# Nanobody swaps against a Paracoccus intradiol dioxygenase domain protein

A glutamine on a strand of the target sits at the heart of this site, offering its amide to the nanobody's CDR3, with methionines nearby for nonpolar contact. The target is an intradiol ring-cleavage dioxygenase domain-containing protein from Paracoccus, and the binder is a 116-residue nanobody. All structures and changes in binding are computed predictions, and none is confirmed by measurement.

Target sequence: MIDRRQLLQSLALAAPSVLGIGAVGQALAQEARAAHLIAANVCQLTPKTTEGPFYFDPRLMRGDIRDGKRGHPMALRLQVVDAACRPIEGARVDIWHCDAQGNYSGYPGQEQGDMRGTTFLRGAQMTNQAGRVAFRSIWPGWYRGRTAHVHFKVLLGQRDLLTGQIFFPDRFSRAVFDQLPDYARASTRGRIFNDQDGIARRAGQGAYAEVTQVEGGFDAAMVIGLAGDRAALL

Starting nanobody: EVQLVESGGGQVETGGSLRLSCQASGSLSDLSLVAWFRQRPGKEREFVATIIISSGKTTYGSSVKGRFTISRDNAKSTVYLQMNSLKPEDTAVYYCYAQEGIDSSWGQGTQVTVSS

Structure prediction before any mutation:
């Protein structure tokens, strides 16, 4: 049985995690609570970012995407809303990310060799009436030239509405990469964090998850804000 | 852990109809959505229809829209797929899928064969 106490703590929206919370930060947190949003990045548009070279659609409808991969547990909770913070139900959310050692399923020529024929750390869920999906995964590893990230697509019907990336506060990635054996690397050459990654630097708050440490791992929550008029999206 | 049992598959001629049933082991109100997927011979599993339990909102794949209808009976803890105007291309194993939070469950599947 899933630990519902941890899930409920995650749904009880944390105040903005930035030190020096001012009147704007408090107002955004209040709007998130009133709109029943899972994170305080309220009504911020999530930017389109590069898909990168590693997407394929495995057609795997599943919430648990770990597929036997070792790593630090992460509950990833996403909520899809329109520009007015109204939930979008019935959308498909695909996610994919690298394993603890920086390798993507399905592709050859990666540090740990040939991953063709595998589908680990890929999956899709449909948003419920509150626009929400949830995944059980692991913290993504790093690979040369990129900060830790999770890729996503939002589709409604057959329409690809948004392709983006989810970024995380560096302090969590540093703790994982420096302390946990599954993430240990022979060299940290080419390891970068958010301030060195051009995509993450330009993405703005709408692409950063709120992360809390919970029993058994991390809980990461983000609101995905779609641009455009609701009628055009639907 | 919810368990799903599909039934109602079989053979039917082109233009015919079938109704599939998916019985859940617990109350449907414990689920956020139930969906039908299918796997045609030699193809990957594909989306057919979904129903969001709390709202009753339905969504259909483009190839079945207008021909298939998903519905539910909360008292029987059952979700249905009414399939009309069947085509040979609808021949597949049909799977029931249920989702609640992180949890996802699949049924074992029921075969539908549409003869020309």

Numbering is sequential along each chain and follows no antibody scheme. At the start, the binder's CDR3 lies against target Gln125 and the strand from Ala134 to Arg136, its CDR2 meets Glu89 and Gln129, and its framework covers Arg59 and Met61. Each design is made from the running best and compared with it.

## p.Tyr97Leu

This CDR3 swap is predicted to diminish binding. Binder Tyr97 rests against target Met61 and hydrogen bonds to Gln125, whereas the leucine design yields no reliable model of the complex. Leucine lacks both the ring and the hydroxyl, and this design cannot tell those losses apart. Tyr97 stays.

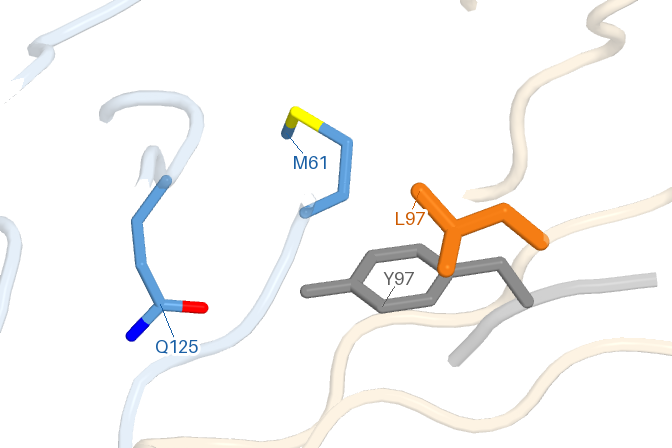
The p.Tyr97Leu swap beside target Met61 and Gln125, with the old side chain in gray, the new one in orange and target residues in blue. Throughout, dashed lines are the polar contacts of just the one model drawn; a bond that most other predictions lack is treated as absent in the text.

## p.Ile102Leu

With leucine at this CDR3 position, the nanobody ranks worse. Binder Ile102 lies on target Ala134, Phe135 and Arg136, but the new design cannot be placed with confidence. The two side chains are isomers, so shape is the likely issue: isoleucine branches at the beta carbon, leucine one carbon further out. The starting design remains the running best.

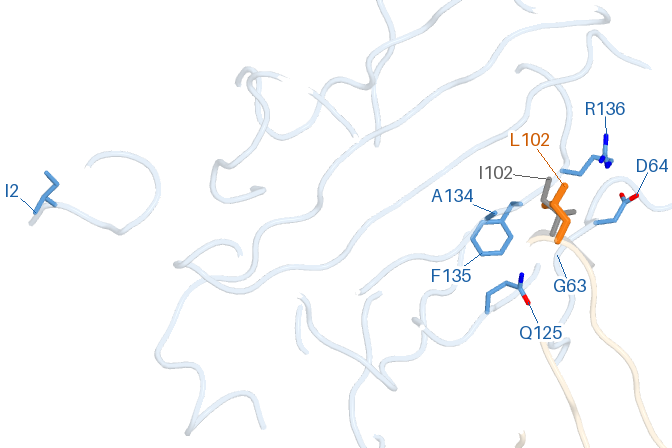
The p.Ile102Leu swap with target Gly63, Asp64, Gln125 and Ala134 to Arg136.

## p.Ser104Gly

The glycine design is predicted to bind more weakly. In CDR3, Ser104 hydrogen bonds to the target's Gly63 backbone and to Gln125. Glycine removes the hydroxyl and adds flexibility, either of which might matter, though no dependable pose is available to show it. Serine is kept.

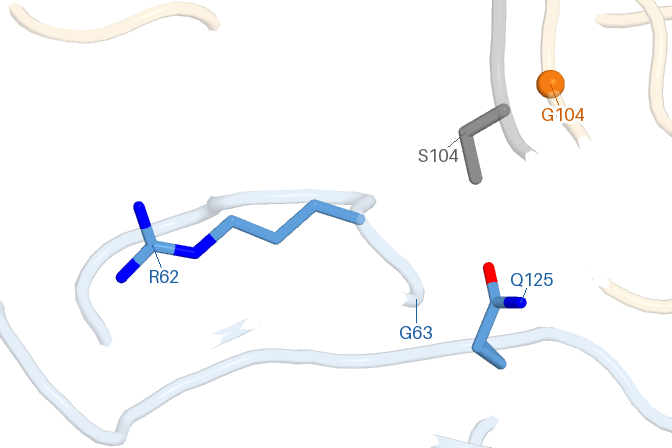
The p.Ser104Gly swap near target Arg62, Gly63 and Gln125.

## p.Ile52Ser

Serine at this CDR2 position is predicted to boost binding. Where binder Ile52 only leans on target Glu89, Ser52 hydrogen bonds to it, while binder Lys57 loses its salt bridge to the same glutamate. A small hydroxyl plausibly suits the carboxylate well enough here to offset that loss. This design becomes the running best.

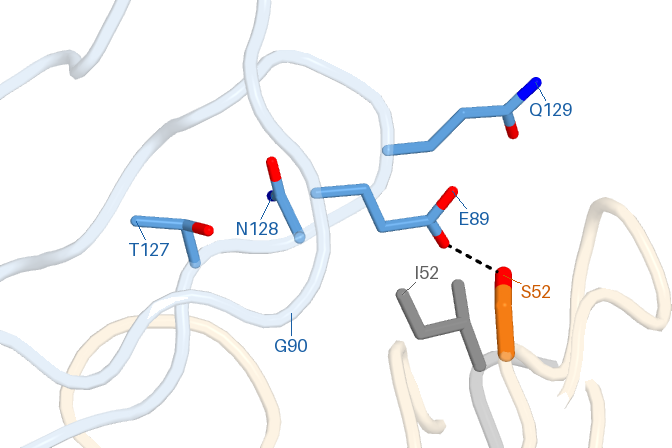
The p.Ile52Ser swap among target Glu89, Gly90 and Thr127 to Gln129.

## p.Ser52Thr

Threonine ranks worse. It keeps the hydrogen bond to target Glu89 and adds packing against that residue, so the contacts alone do not explain the decline. Ser52 stays.

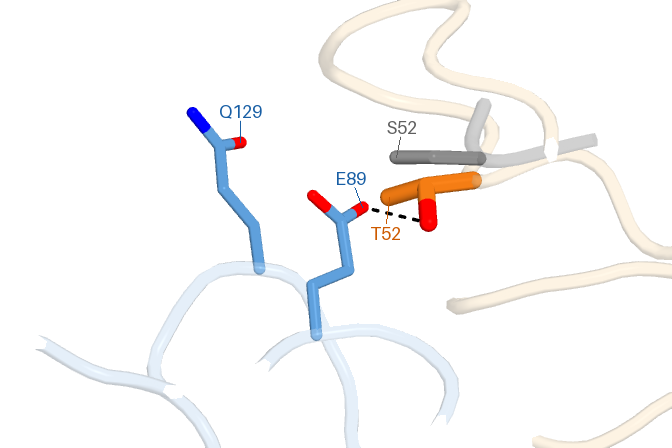
The p.Ser52Thr swap with target Glu89 and Gln129.

## p.Ile102Val

The valine design is predicted to bind more tightly. In the running best, binder Ile102 touches target Gly63 as well as Ala134, Phe135 and Arg136. Valine gives up Gly63 and keeps the strand contacts. Taken with the leucine result, this suggests that the spot favors a compact, beta-branched side chain. Val102 is carried forward.

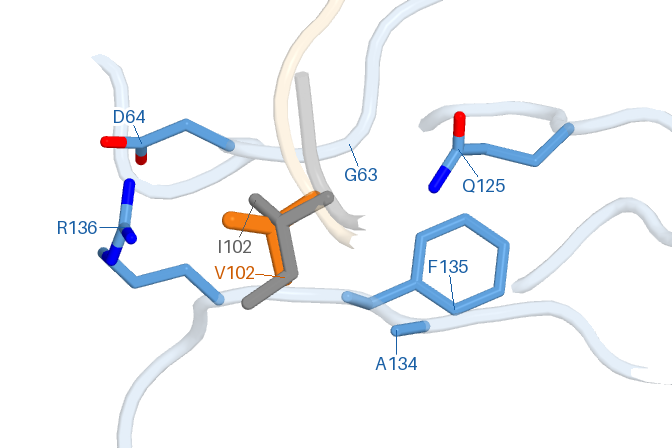
The p.Ile102Val swap with target Gly63, Asp64, Gln125 and Ala134 to Arg136.

## p.Ser54Leu

Predicted binding is essentially unchanged by this CDR2 swap. Binder Ser54 hydrogen bonds to target Gln129, and leucine replaces that bond with nonpolar contact against the same residue. The two ways of meeting the glutamine appear roughly equivalent, and the running best keeps Ser54.

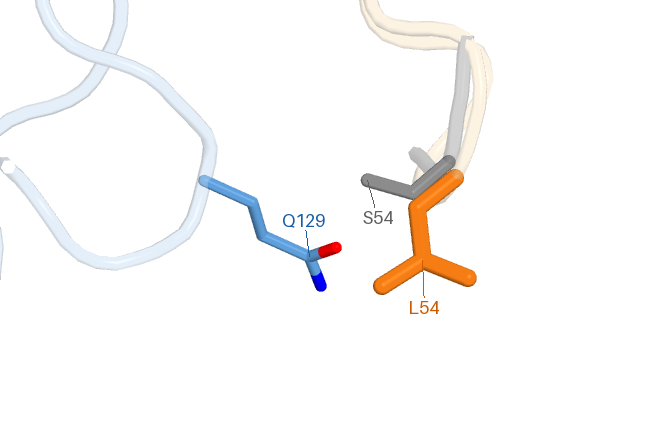
The p.Ser54Leu swap beside target Gln129.

## p.Thr59Ile

Isoleucine at this CDR2 position ranks better. Binder Thr59 has no consistent contact with the target, whereas Ile59 reaches target Gly90, and the framework's Phe47 now settles against target Met126. The larger nonpolar side chain probably extends the buried surface. Ile59 joins the running best.

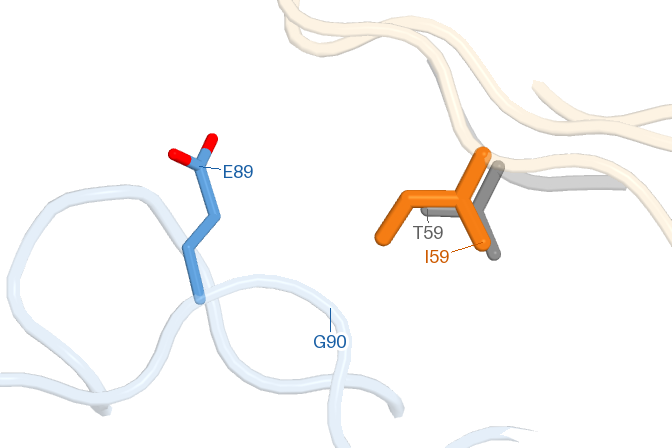
The p.Thr59Ile swap near target Glu89 and Gly90.

## p.Ser104His

Histidine is predicted to diminish binding sharply. Serine's hydrogen bonds to target Gly63 and Gln125 give way to a bond with the Met61 backbone and packing on Met61 and Arg62. Elsewhere, binder Ser52 presses against target Glu89, and binder Lys57 comes close to the like-charged target Arg230. The ring may be too large for serine's place, shifting the whole nanobody. The swap is dropped.

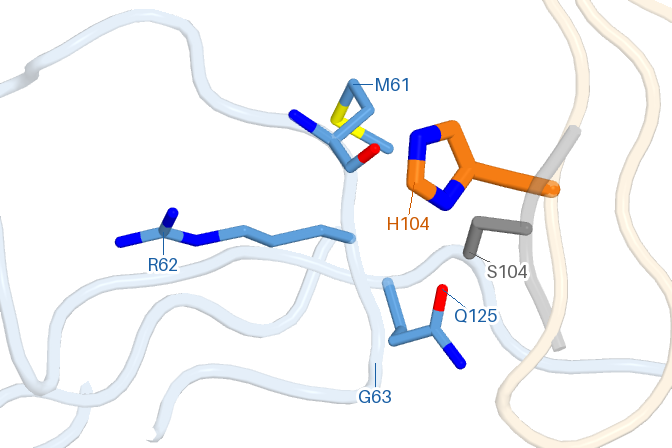
The p.Ser104His swap with target Met61, Arg62, Gly63 and Gln125.

## p.Ser52Arg

The arginine design ranks far worse. Ser52's hydrogen bond to target Glu89 is replaced by no contact that can be trusted, because the predicted pose is uncertain. Although the charges are complementary, arginine may be too long to fit here. The running best retains Ser52.

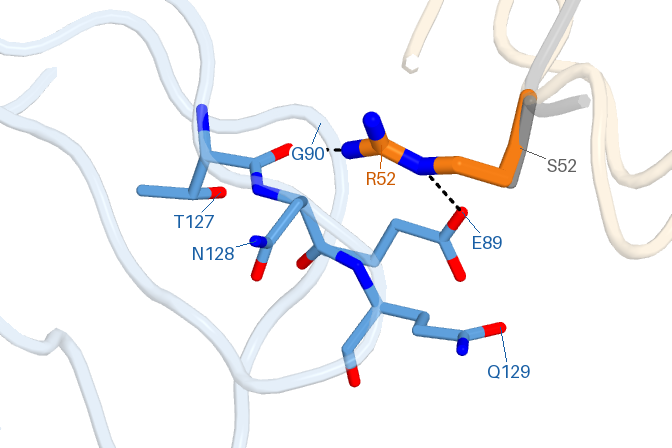
The p.Ser52Arg swap among target Glu89, Gly90 and Thr127 to Gln129.

## p.Ser104Ile

With isoleucine here, the nanobody is predicted to bind much more weakly. Ile104 lies against target Arg62 without serine's bonds to Gly63 and Gln125, and the binder's Ser62 loses its hydrogen bond to target Gln158. Together, glycine, histidine and isoleucine suggest that position 104 needs to be both small and polar. Ser104 stays.

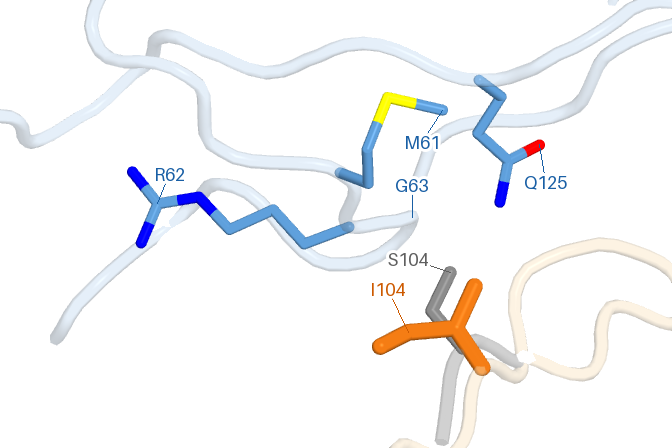
The p.Ser104Ile swap with target Met61, Arg62, Gly63 and Gln125.

## p.Ser52Ile + p.Ser54His

These paired CDR2 swaps are predicted to boost binding. The serines' hydrogen bonds to target Glu89 and Gln129 disappear, and both new side chains pack against Gln129. Binder Phe37 and Tyr97 gain contact with target Met126, and Val102 forms a backbone-to-backbone hydrogen bond with target Gly63. Binder Ile59 leaves target Gly90, and Ser104 loses its bond to Gly63.

The spread of changes suggests that the nanobody reseats itself. Neither swap can take the credit alone, and the restored Ile52 now has different neighbors and a different partner than at the start. The pair enters the running best.

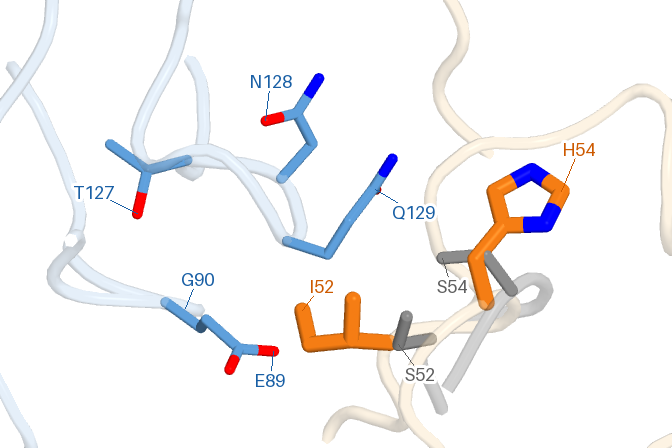
The p.Ser52Ile + p.Ser54His swaps among target Glu89, Gly90 and Thr127 to Gln129.

## p.Tyr97Phe

Phenylalanine ranks about level with tyrosine. The ring still lies on target Met61 and Met126, while the hydrogen bonds from binder positions 97 and 104 to target Gln125 are lost. Given the earlier leucine result, the aromatic ring seems to matter more than the hydroxyl. The running best keeps Tyr97.

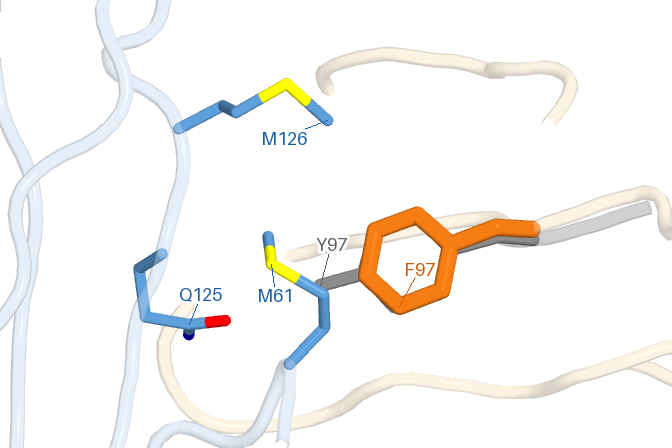
The p.Tyr97Phe swap with target Met61, Gln125 and Met126.

## p.Ser55Asn

This CDR2 swap is predicted to diminish binding greatly. Serine and asparagine both hydrogen bond to target Glu89. With asparagine, binder Ile52 also contacts Glu89, the Phe47 backbone bonds to target Gln158, and Lys57 approaches target Arg230. That pairing of positive charges also appears with His104 and may contribute, but the contacts do not establish the cause. Ser55 is retained.

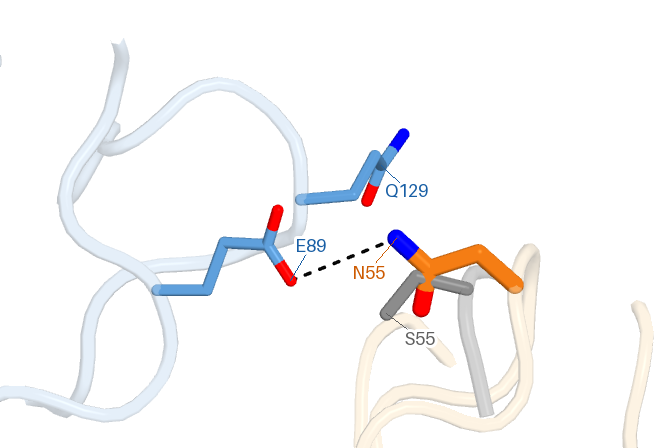
The p.Ser55Asn swap beside target Glu89 and Gln129.

## p.Ile52Asn

Asparagine ranks far worse. Binder Ile52 lies against target Gln129, whereas Asn52 turns to Glu89, touching it and hydrogen bonding to it. Binder Ile59 regains target Gly90, and Ser104 and Trp106 bond to the target backbone at Gly63 and Met61, respectively. However, binder Phe37, Tyr97 and Gln99 all lose their packing on target Met126, which probably outweighs the new polar contacts. Ile52 stays.

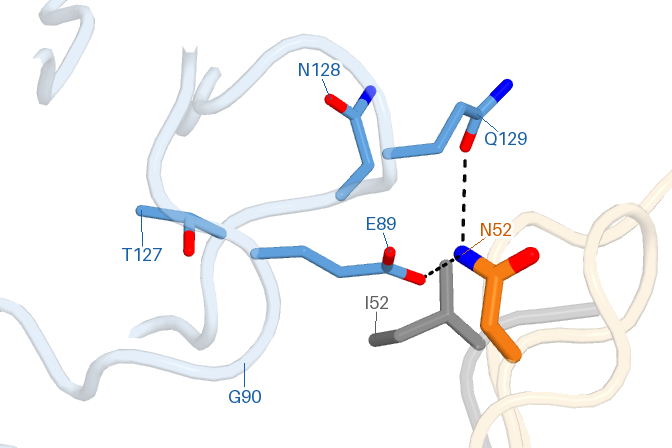
The p.Ile52Asn swap among target Glu89, Gly90 and Thr127 to Gln129.

## The resulting design

The overall best is the design produced by p.Ser52Ile + p.Ser54His. Because position 52 returns to isoleucine, its net difference from the start is p.Ser54His + p.Thr59Ile + p.Ile102Val. It ranks far better than the starting nanobody, and its interface is predicted with confidence.

Final nanobody: EVQLVESGGGQVETGGSLRLSCQASGSLSDLSLVAWFRQRPGKEREFVATIIIHSGKTIYGSSVKGRFTISRDNAKSTVYLQMNSLKPEDTAVYYCYAQEGVDSSWGQGTQVTVSS

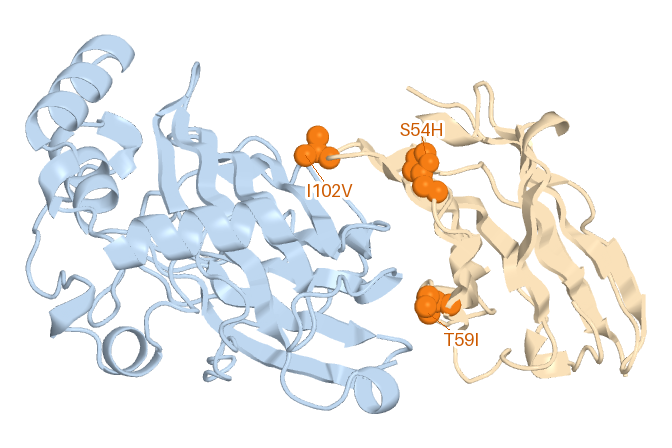
The whole final complex, with the target in pale blue, the binder in pale orange and the side chains that differ from the start as orange spheres.

## What this target wants

The predictions favor nonpolar cover for the target's methionines. In the final model, binder Leu33, Phe37, Phe47, Thr50, Tyr97 and Gln99 surround Met126, while Phe37, Tyr97 and Trp106 cover Met61. Position 97 does best with an aromatic ring, and its hydroxyl appears optional. Binder Glu44 forms a salt bridge with target Arg59, though no swap tests it.

In CDR3, the predictions favor compact valine at 102 against target Ala134 to Arg136, and small, polar serine at 104. Binder Tyr97, Gln99, Ser104 and the Gly101 backbone meet target Gln125.

In CDR2, they favor Ile52 and His54 together against target Gln129, serine at 55 beside target Glu89, and isoleucine at 59, which ends up against target Leu156. The preference at 52 depends on context, since serine ranks above isoleucine in the starting design.

The predictions disfavor leucine at 97 or 102, glycine or bulky side chains at 104, asparagine at 55, and threonine, arginine or asparagine at 52 in the backgrounds tried. They also argue against bringing binder Lys57 near target Arg230, or trading the packing on target Met126 for extra hydrogen bonds.